Target, a DUF222 domain-containing protein from Actinomycetes (possibly a single domain of it): MTEAIDLALADKTQETPAIEALVGVALTGTDRAFIERCCLKAGSSTSSGAKLLGIAGLCLGHTARRFGRLSPEAIRLARSLAARARLDPSDVSTNAIDGHDDITWILRRARAKWRRGRR

Starting nanobody: QVQLVESGGGLAQAGGSLRLSCAASGRKFSFFAAAWFRQPPGKEREFVAAGVFSGGNTYYADSVKGRFTISRDNAKNTVYLQMNSLKPEDTAVYYCAAILFERSSEFRLKAYWGQGTQVTVSS

Backbone model:
Amino acid sequence: MTEAIDLALADKTQETPAIEALVGVALTGTDRAFIERCCLKAGSSTSSGAKLLGIAGLCLGHTARRFGRLSPEAIRLARSLAARARLDPSDVSTNAIDGHDDITWILRRARAKWRRGRR
Amino acid sequence: QVQLVESGGGLAQAGGSLRLSCAASGRKFSFFAAAWFRQPPGKEREFVAAGVFSGGNTYYADSVKGRFTISRDNAKNTVYLQMNSLKPEDTAVYYCAAILFERSSEFRLKAYWGQGTQVTVSS
């Protein structure tokens, strides 16, 4: 799985397989931390193209929906990618904006549920 | 507004078959990827099957491999889970998740979840 991401970082013609692999990990993975590591790898590299960067943000949003939480590092990355996409969609595709919106909604909902459950 | 609607659940006998459907409603979309998850009674939700359709890749949990098949029909805007050789342990609420192309003029994807459909397999 991470092999496809590594190939895309070395060779831009491998971007589509890397996107497919990252989406596959986000849909199939049972280990949230592993999914996050794959998204961070793709989303933090200066070698990643705009589509892969945007999909890394989208997949973090999907991960938040599946598991109800993300690490602080993943949240910071998703926020950064969304900000870059708003400034210039050719730098990071607008998929990152949708991903960050999902994260914000999920974490706000999780915080509200935690407060109602505590007395 | 896009909604995913699961159907095709119900009661089956061990050894029987069911076909679950996951339809995207609203305007026409293409599935980039889809997955089925299930939540057995009293257990956590678990992965069942996924397809990343642009690359033709499919993935299955070991417990269903060879018995279940994920597929799509773009004309009907629907993803299927064909479930054969059903076992009582397949009893669960089955959920569809999908990643759809949101706009035809640019590469943009969006993730959606369905509400679930009950499958019950009796001995």

The site lies on the target's helices. Ile19, Val23, Leu27, Ile55 and Leu58 supply its hydrophobic surface, and Glu20, Thr28, Lys51, His62, Arg65, Arg66, Thr94, Asn95, Asp98 and Asp102 supply polar and charged groups. The starting nanobody engages it with all three CDRs and with the framework residues Phe37, Phe47 and Trp113. Residues are numbered sequentially along each chain, not by an antibody scheme.

All structures are models, and computation alone decides whether a change strengthens, weakens or maintains predicted binding. Each variant is built on and compared with the parent sequence, meaning the best design up to that point.

A111D, in CDR3, ranks higher than the starting design. The nanobody's Ala111 only grazes target His62, whereas Asp111 rests against that histidine, hydrogen-bonds to it and forms a salt bridge with target Arg65. A short acidic side chain appears to suit these neighbors well enough to offset the like charge of the target's nearby Asp102. The change is carried forward.

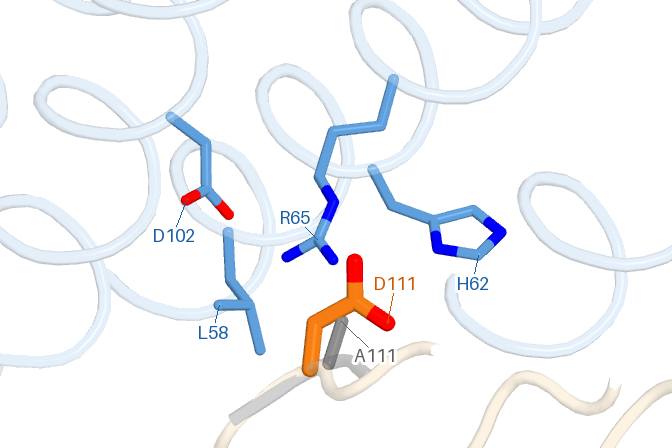
A111D beside target Leu58, His62, Arg65 and Asp102, with the old side chain in gray, the new one in orange and target residues in blue. The close-ups each come from a single predicted structure, whose polar contacts are dashed; the text counts only contacts that most of the models share.

F29V, in CDR1, also ranks higher. Neither phenylalanine nor valine makes a persistent contact with the target here, and the salt bridge from nanobody Asp111 to target Arg65 disappears. The contacts therefore do not explain the gain, although an effect on the shape of the loop is possible. The parent sequence now carries A111D+F29V.

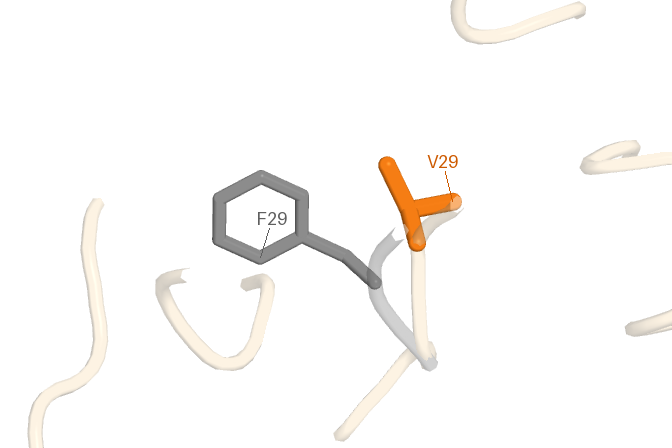
F29V, with no target residue near enough to be drawn.

D111Y ranks far lower. In the parent sequence, Asp111 hydrogen-bonds to target His62 and has a backbone hydrogen bond with target Arg65. Tyrosine makes neither bond and instead lies against target Leu58 and His62, while nanobody Ile99 gains contact with target Leu27. The added packing seems a poor exchange for the polar interactions, and Asp111 stays.

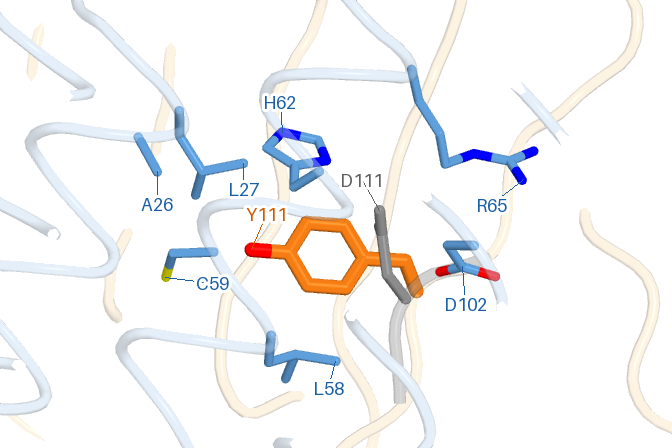
D111Y among target residues including Leu58, His62, Arg65 and Asp102.

S54K, in CDR2, ranks lower than the parent sequence. Ser54 sits against target Glu20 and hydrogen-bonds to it. Lysine might be expected to pair with that glutamate, but it only brushes Glu20 and Thr16 of the target, and the backbone hydrogen bond from the neighboring Gly55 to Glu20 is lost too. The loop probably needs a short side chain to hold the carboxylate this close, so serine is retained.

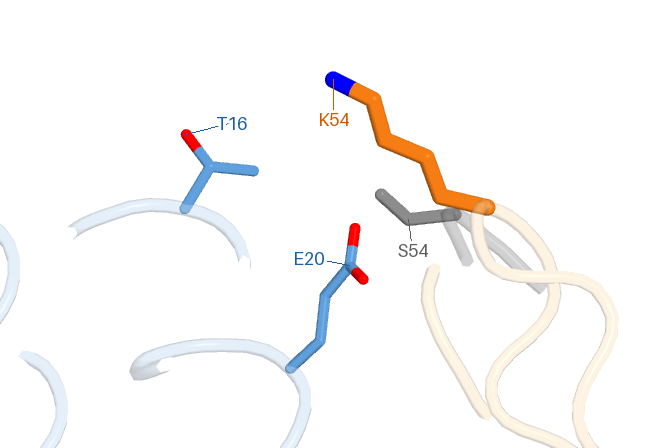
S54K near target Thr16 and Glu20.

With Y112D, at the end of CDR3, the design ranks much lower. Both residues make only marginal contact with target Arg65, and the aspartate forms no salt bridge with it. The losses occur elsewhere: nanobody Ala50 leaves target Leu27, Gly55 loses its bond to target Glu20, and Phe107 leaves target Ile19. Such scattered effects suggest that Tyr112 supports the nanobody's own conformation or its seating on the target. The change is discarded.

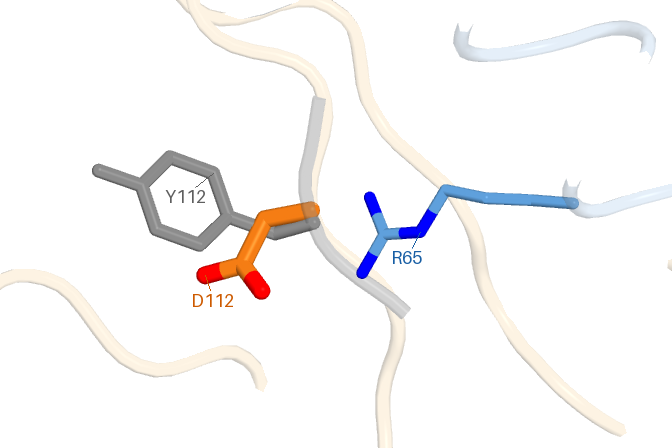
Y112D next to target Arg65.

F32M+E106V, which alters CDR1 and CDR3, ranks far lower as well. The ring of Phe32 covers target Ile19, Glu20 and Val23, while methionine reaches only the latter two. Position 106 has no steady target contact as either glutamate or valine. Nanobody Ile99 gains packing on target Val23, but the Ala50, Gly55 and Phe107 contacts lost with Y112D are lost again. Removal of the ring is a plausible cause, though the two changes cannot be separated, and neither is kept.

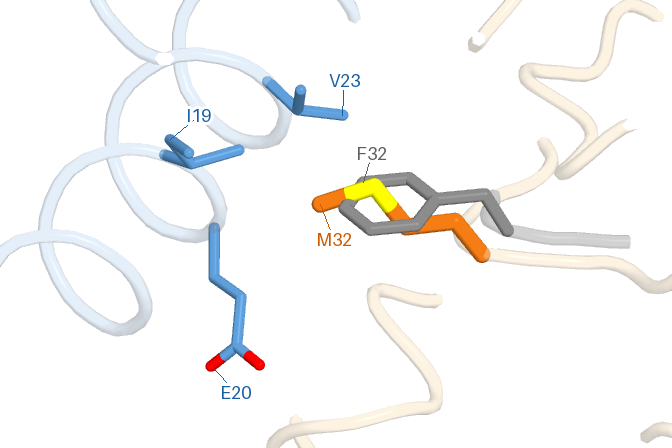
The F32M change of F32M+E106V, facing target Ile19, Glu20 and Val23.

F32V ranks far below the parent sequence. The variant cannot be placed on the target with confidence, so no contacts can be assigned to the valine. This single change shows that position 32 is sensitive in its own right, probably because a small branched side chain cannot fill the space that phenylalanine occupies against target Ile19, Glu20 and Val23. The parent sequence is unchanged.

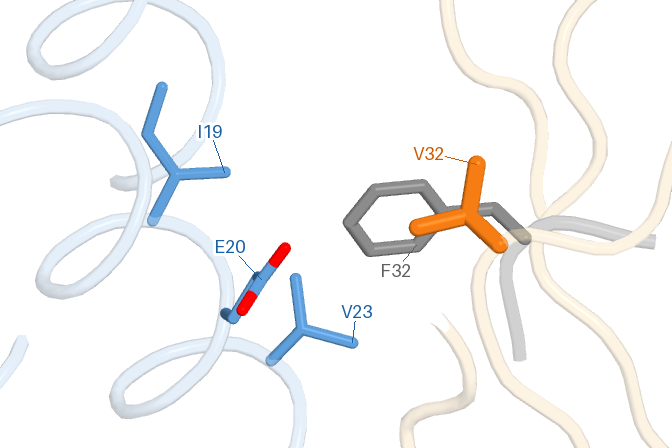
F32V shown with target Ile19, Glu20 and Val23.

D111S ranks lower. Serine preserves the hydrogen bond to target His62 and removes the like charge near target Asp102, but it lacks aspartate's packing on His62 and the backbone bond with target Arg65. A hydrogen bond to the histidine is apparently not enough by itself. Aspartate has now outranked alanine, tyrosine and serine at this position, and it remains.

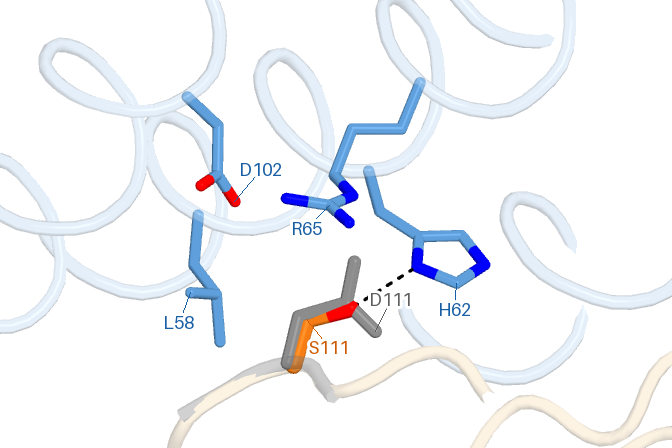
D111S beside target Leu58, His62, Arg65 and Asp102.

F32Y+I99L, in CDR1 and CDR3, ranks higher. Tyr32 keeps an aromatic ring on target Val23, although it no longer packs on Ile19 or Glu20. Ile99 makes only glancing contact with target Val23, Leu27 and Leu58, whereas Leu99 settles onto Val23. Further along CDR3, Phe107 gains a backbone hydrogen bond to target Asn95, Arg108 comes to lie on target Thr94, and Leu109 reaches target Leu58. The pair may let CDR3 seat more closely, but neither change can be credited alone. Both enter the parent sequence.

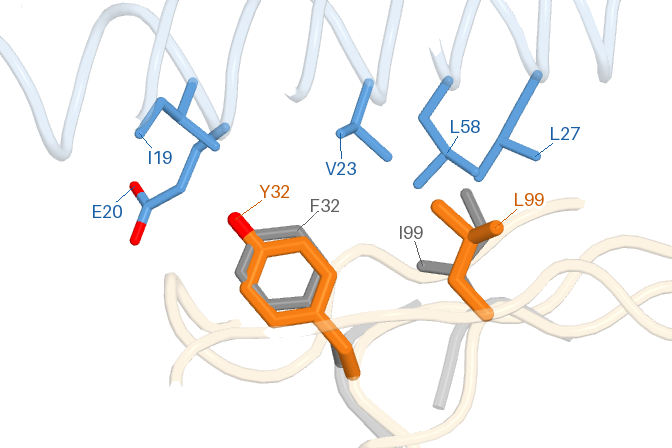
F32Y+I99L against target Ile19, Glu20, Val23, Leu27 and Leu58.

S104D, in CDR3, leaves the ranking essentially unchanged. Neither side chain is in steady contact with the target, which may be why the added charge is tolerated. The salt bridge between nanobody Asp111 and target Arg65 returns without a clear benefit. Together with F29V, this suggests that the bridge is not the main reason aspartate suits position 111. Ser104 is retained.

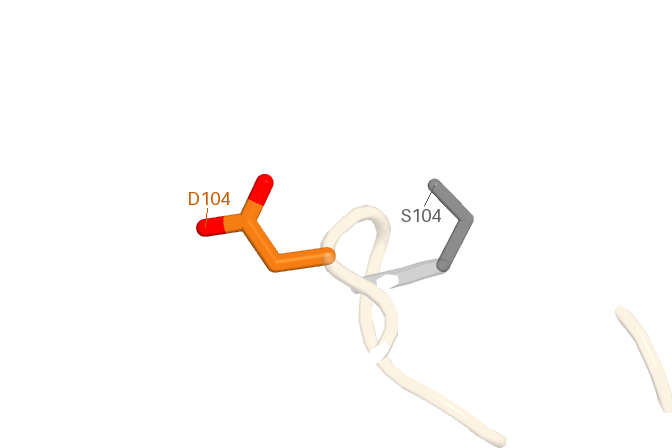
S104D, with no target residue within drawing range.

A34G+L99H, in CDR1 and CDR3, ranks much lower. Glycine gives up the light contact of Ala34 with target Leu27, while histidine still packs on target Val23, as leucine does. Nanobody Phe47 and Ala50 both lose Leu27 and Arg108 loses target Thr94, although the Asp111 salt bridge with target Arg65 appears again. A polar ring on a hydrophobic surface and a more flexible backbone at position 34 could each loosen the fit. Their shares are unresolved, and both changes are dropped.

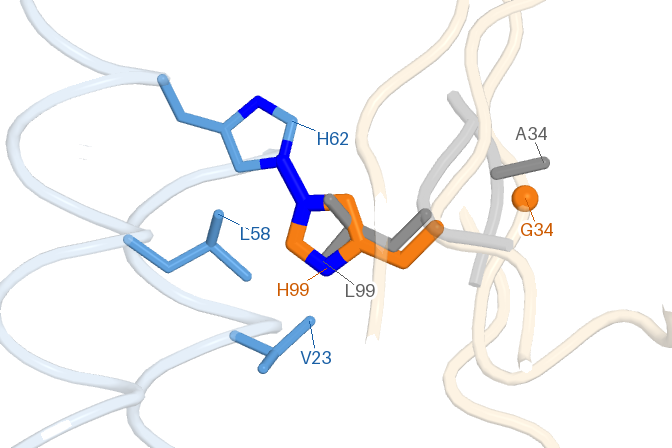
A34G+L99H with target Val23, Leu58 and His62.

Y32I ranks far lower. Where Tyr32 rests on target Val23, the isoleucine variant yields no reliable binding arrangement, as with valine earlier. Hydrophobicity alone thus seems insufficient at position 32. The designs that fare well have a flat aromatic ring here, and a β-branched side chain may also disturb the local backbone. Tyrosine stays.

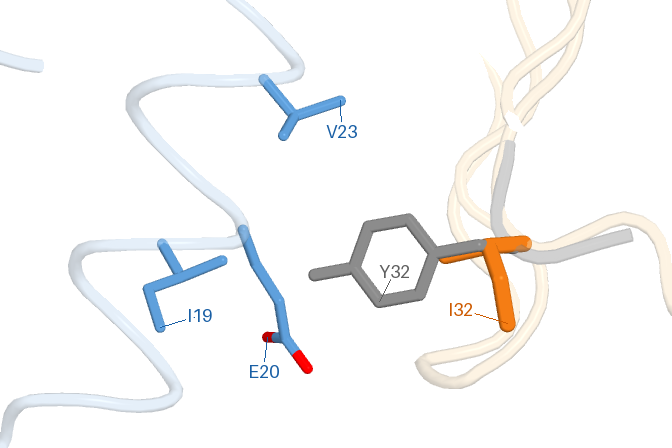
Y32I laid onto the pose of the parent sequence, with target Ile19, Glu20 and Val23.

F107V, in CDR3, ranks below the parent sequence. Phe107 spans target Ile19, Lys51 and Ile55. Valine keeps the Lys51 contact and the backbone hydrogen bond to target Asn95 but reaches neither isoleucine. New packing of nanobody Lys110 on target Asp98 does not make up the difference. A large side chain appears necessary to bridge this hydrophobic patch, and phenylalanine is kept.

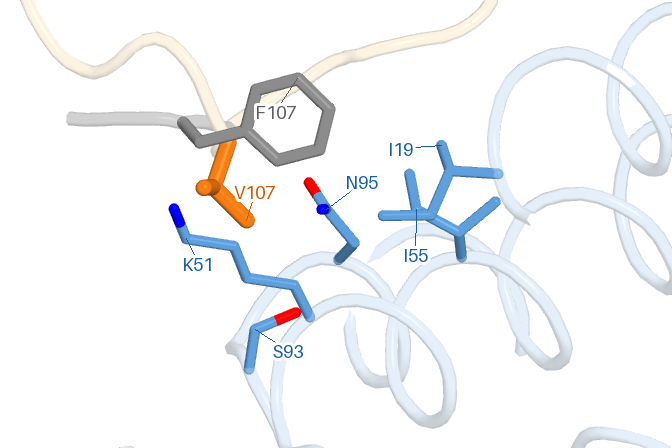
F107V among target Ile19, Lys51, Ile55 and Asn95.

Y59R, in CDR2, also ranks lower. Both side chains lie against target Thr28, so the contacts alone do not account for the drop. A rigid ring may cover the threonine better than a flexible, charged chain that gains no salt bridge. The change is not adopted.

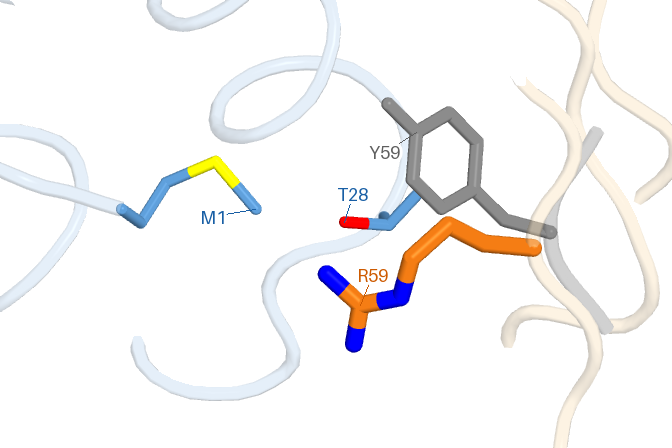
Y59R near target Met1 and Thr28.

R108Q, in CDR3, ranks about level with the parent sequence. Arg108 packs on target Thr94 and forms a salt bridge with target Asp98. Glutamine hydrogen-bonds to both and packs on Thr94 and Asn95. Neutral hydrogen bonds can apparently stand in for the charge pair here, but they bring no clear gain, and arginine remains.

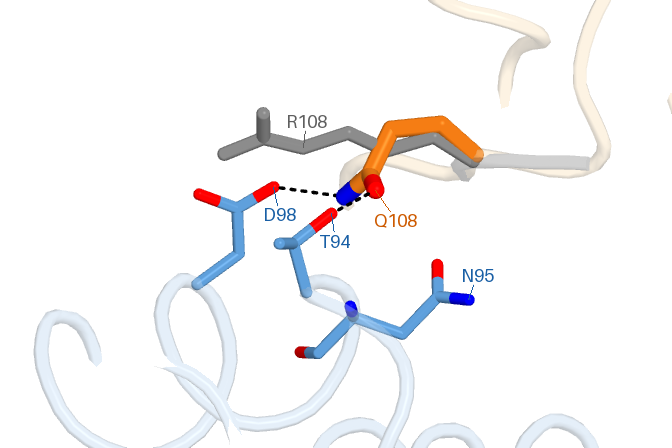
R108Q beside target Thr94, Asn95 and Asp98.

The best design is F29V+F32Y+I99L+A111D, which ranks far higher than the starting nanobody and has a confidently predicted interface.

Final nanobody: QVQLVESGGGLAQAGGSLRLSCAASGRKVSFYAAAWFRQPPGKEREFVAAGVFSGGNTYYADSVKGRFTISRDNAKNTVYLQMNSLKPEDTAVYYCAALLFERSSEFRLKDYWGQGTQVTVSS

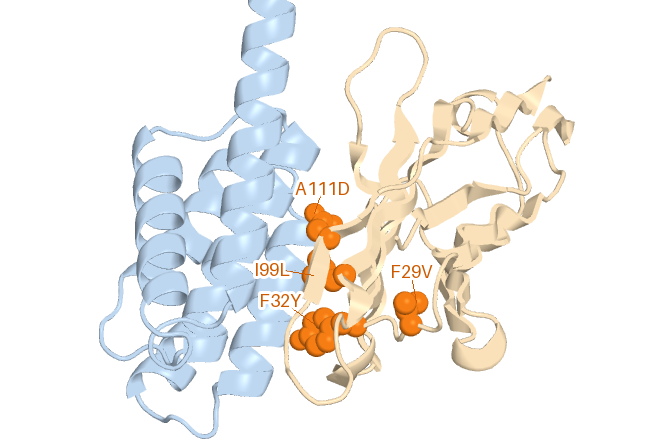
The final complex, with the target in pale blue, the nanobody in pale orange and the side chains that differ from the start as orange spheres.

On the hydrophobic part of this target, the predictions favor an aromatic residue at nanobody position 32 and an aliphatic one at 99, both over target Val23, with tyrosine and leucine the best pairing tried. They also favor the large ring of Phe107 across target Ile19, Lys51 and Ile55, and Tyr59 on target Thr28. In the final model, nanobody Ala35, Phe47 and Ala50 cover target Leu27, Leu109 meets target Ile55 and Leu58, and Phe37 and Trp113 lie on target Arg66, although none of these positions is varied.

On the polar part, the predictions favor short, closely fitting side chains: Ser54 at target Glu20 and Asp111 at target His62 and Arg65. Position 108 accepts arginine or glutamine opposite target Thr94 and Asp98. Away from the direct contacts, valine is preferred to phenylalanine at 29, and Tyr112 is worth preserving.

The predictions disfavor valine or isoleucine at 32, a small side chain at 107, tyrosine or serine at 111, and the combination of Gly34 with His99. They also disfavor adding a charge simply because an opposite one lies nearby, since neither Lys54 nor Asp112 forms a salt bridge and both rank lower.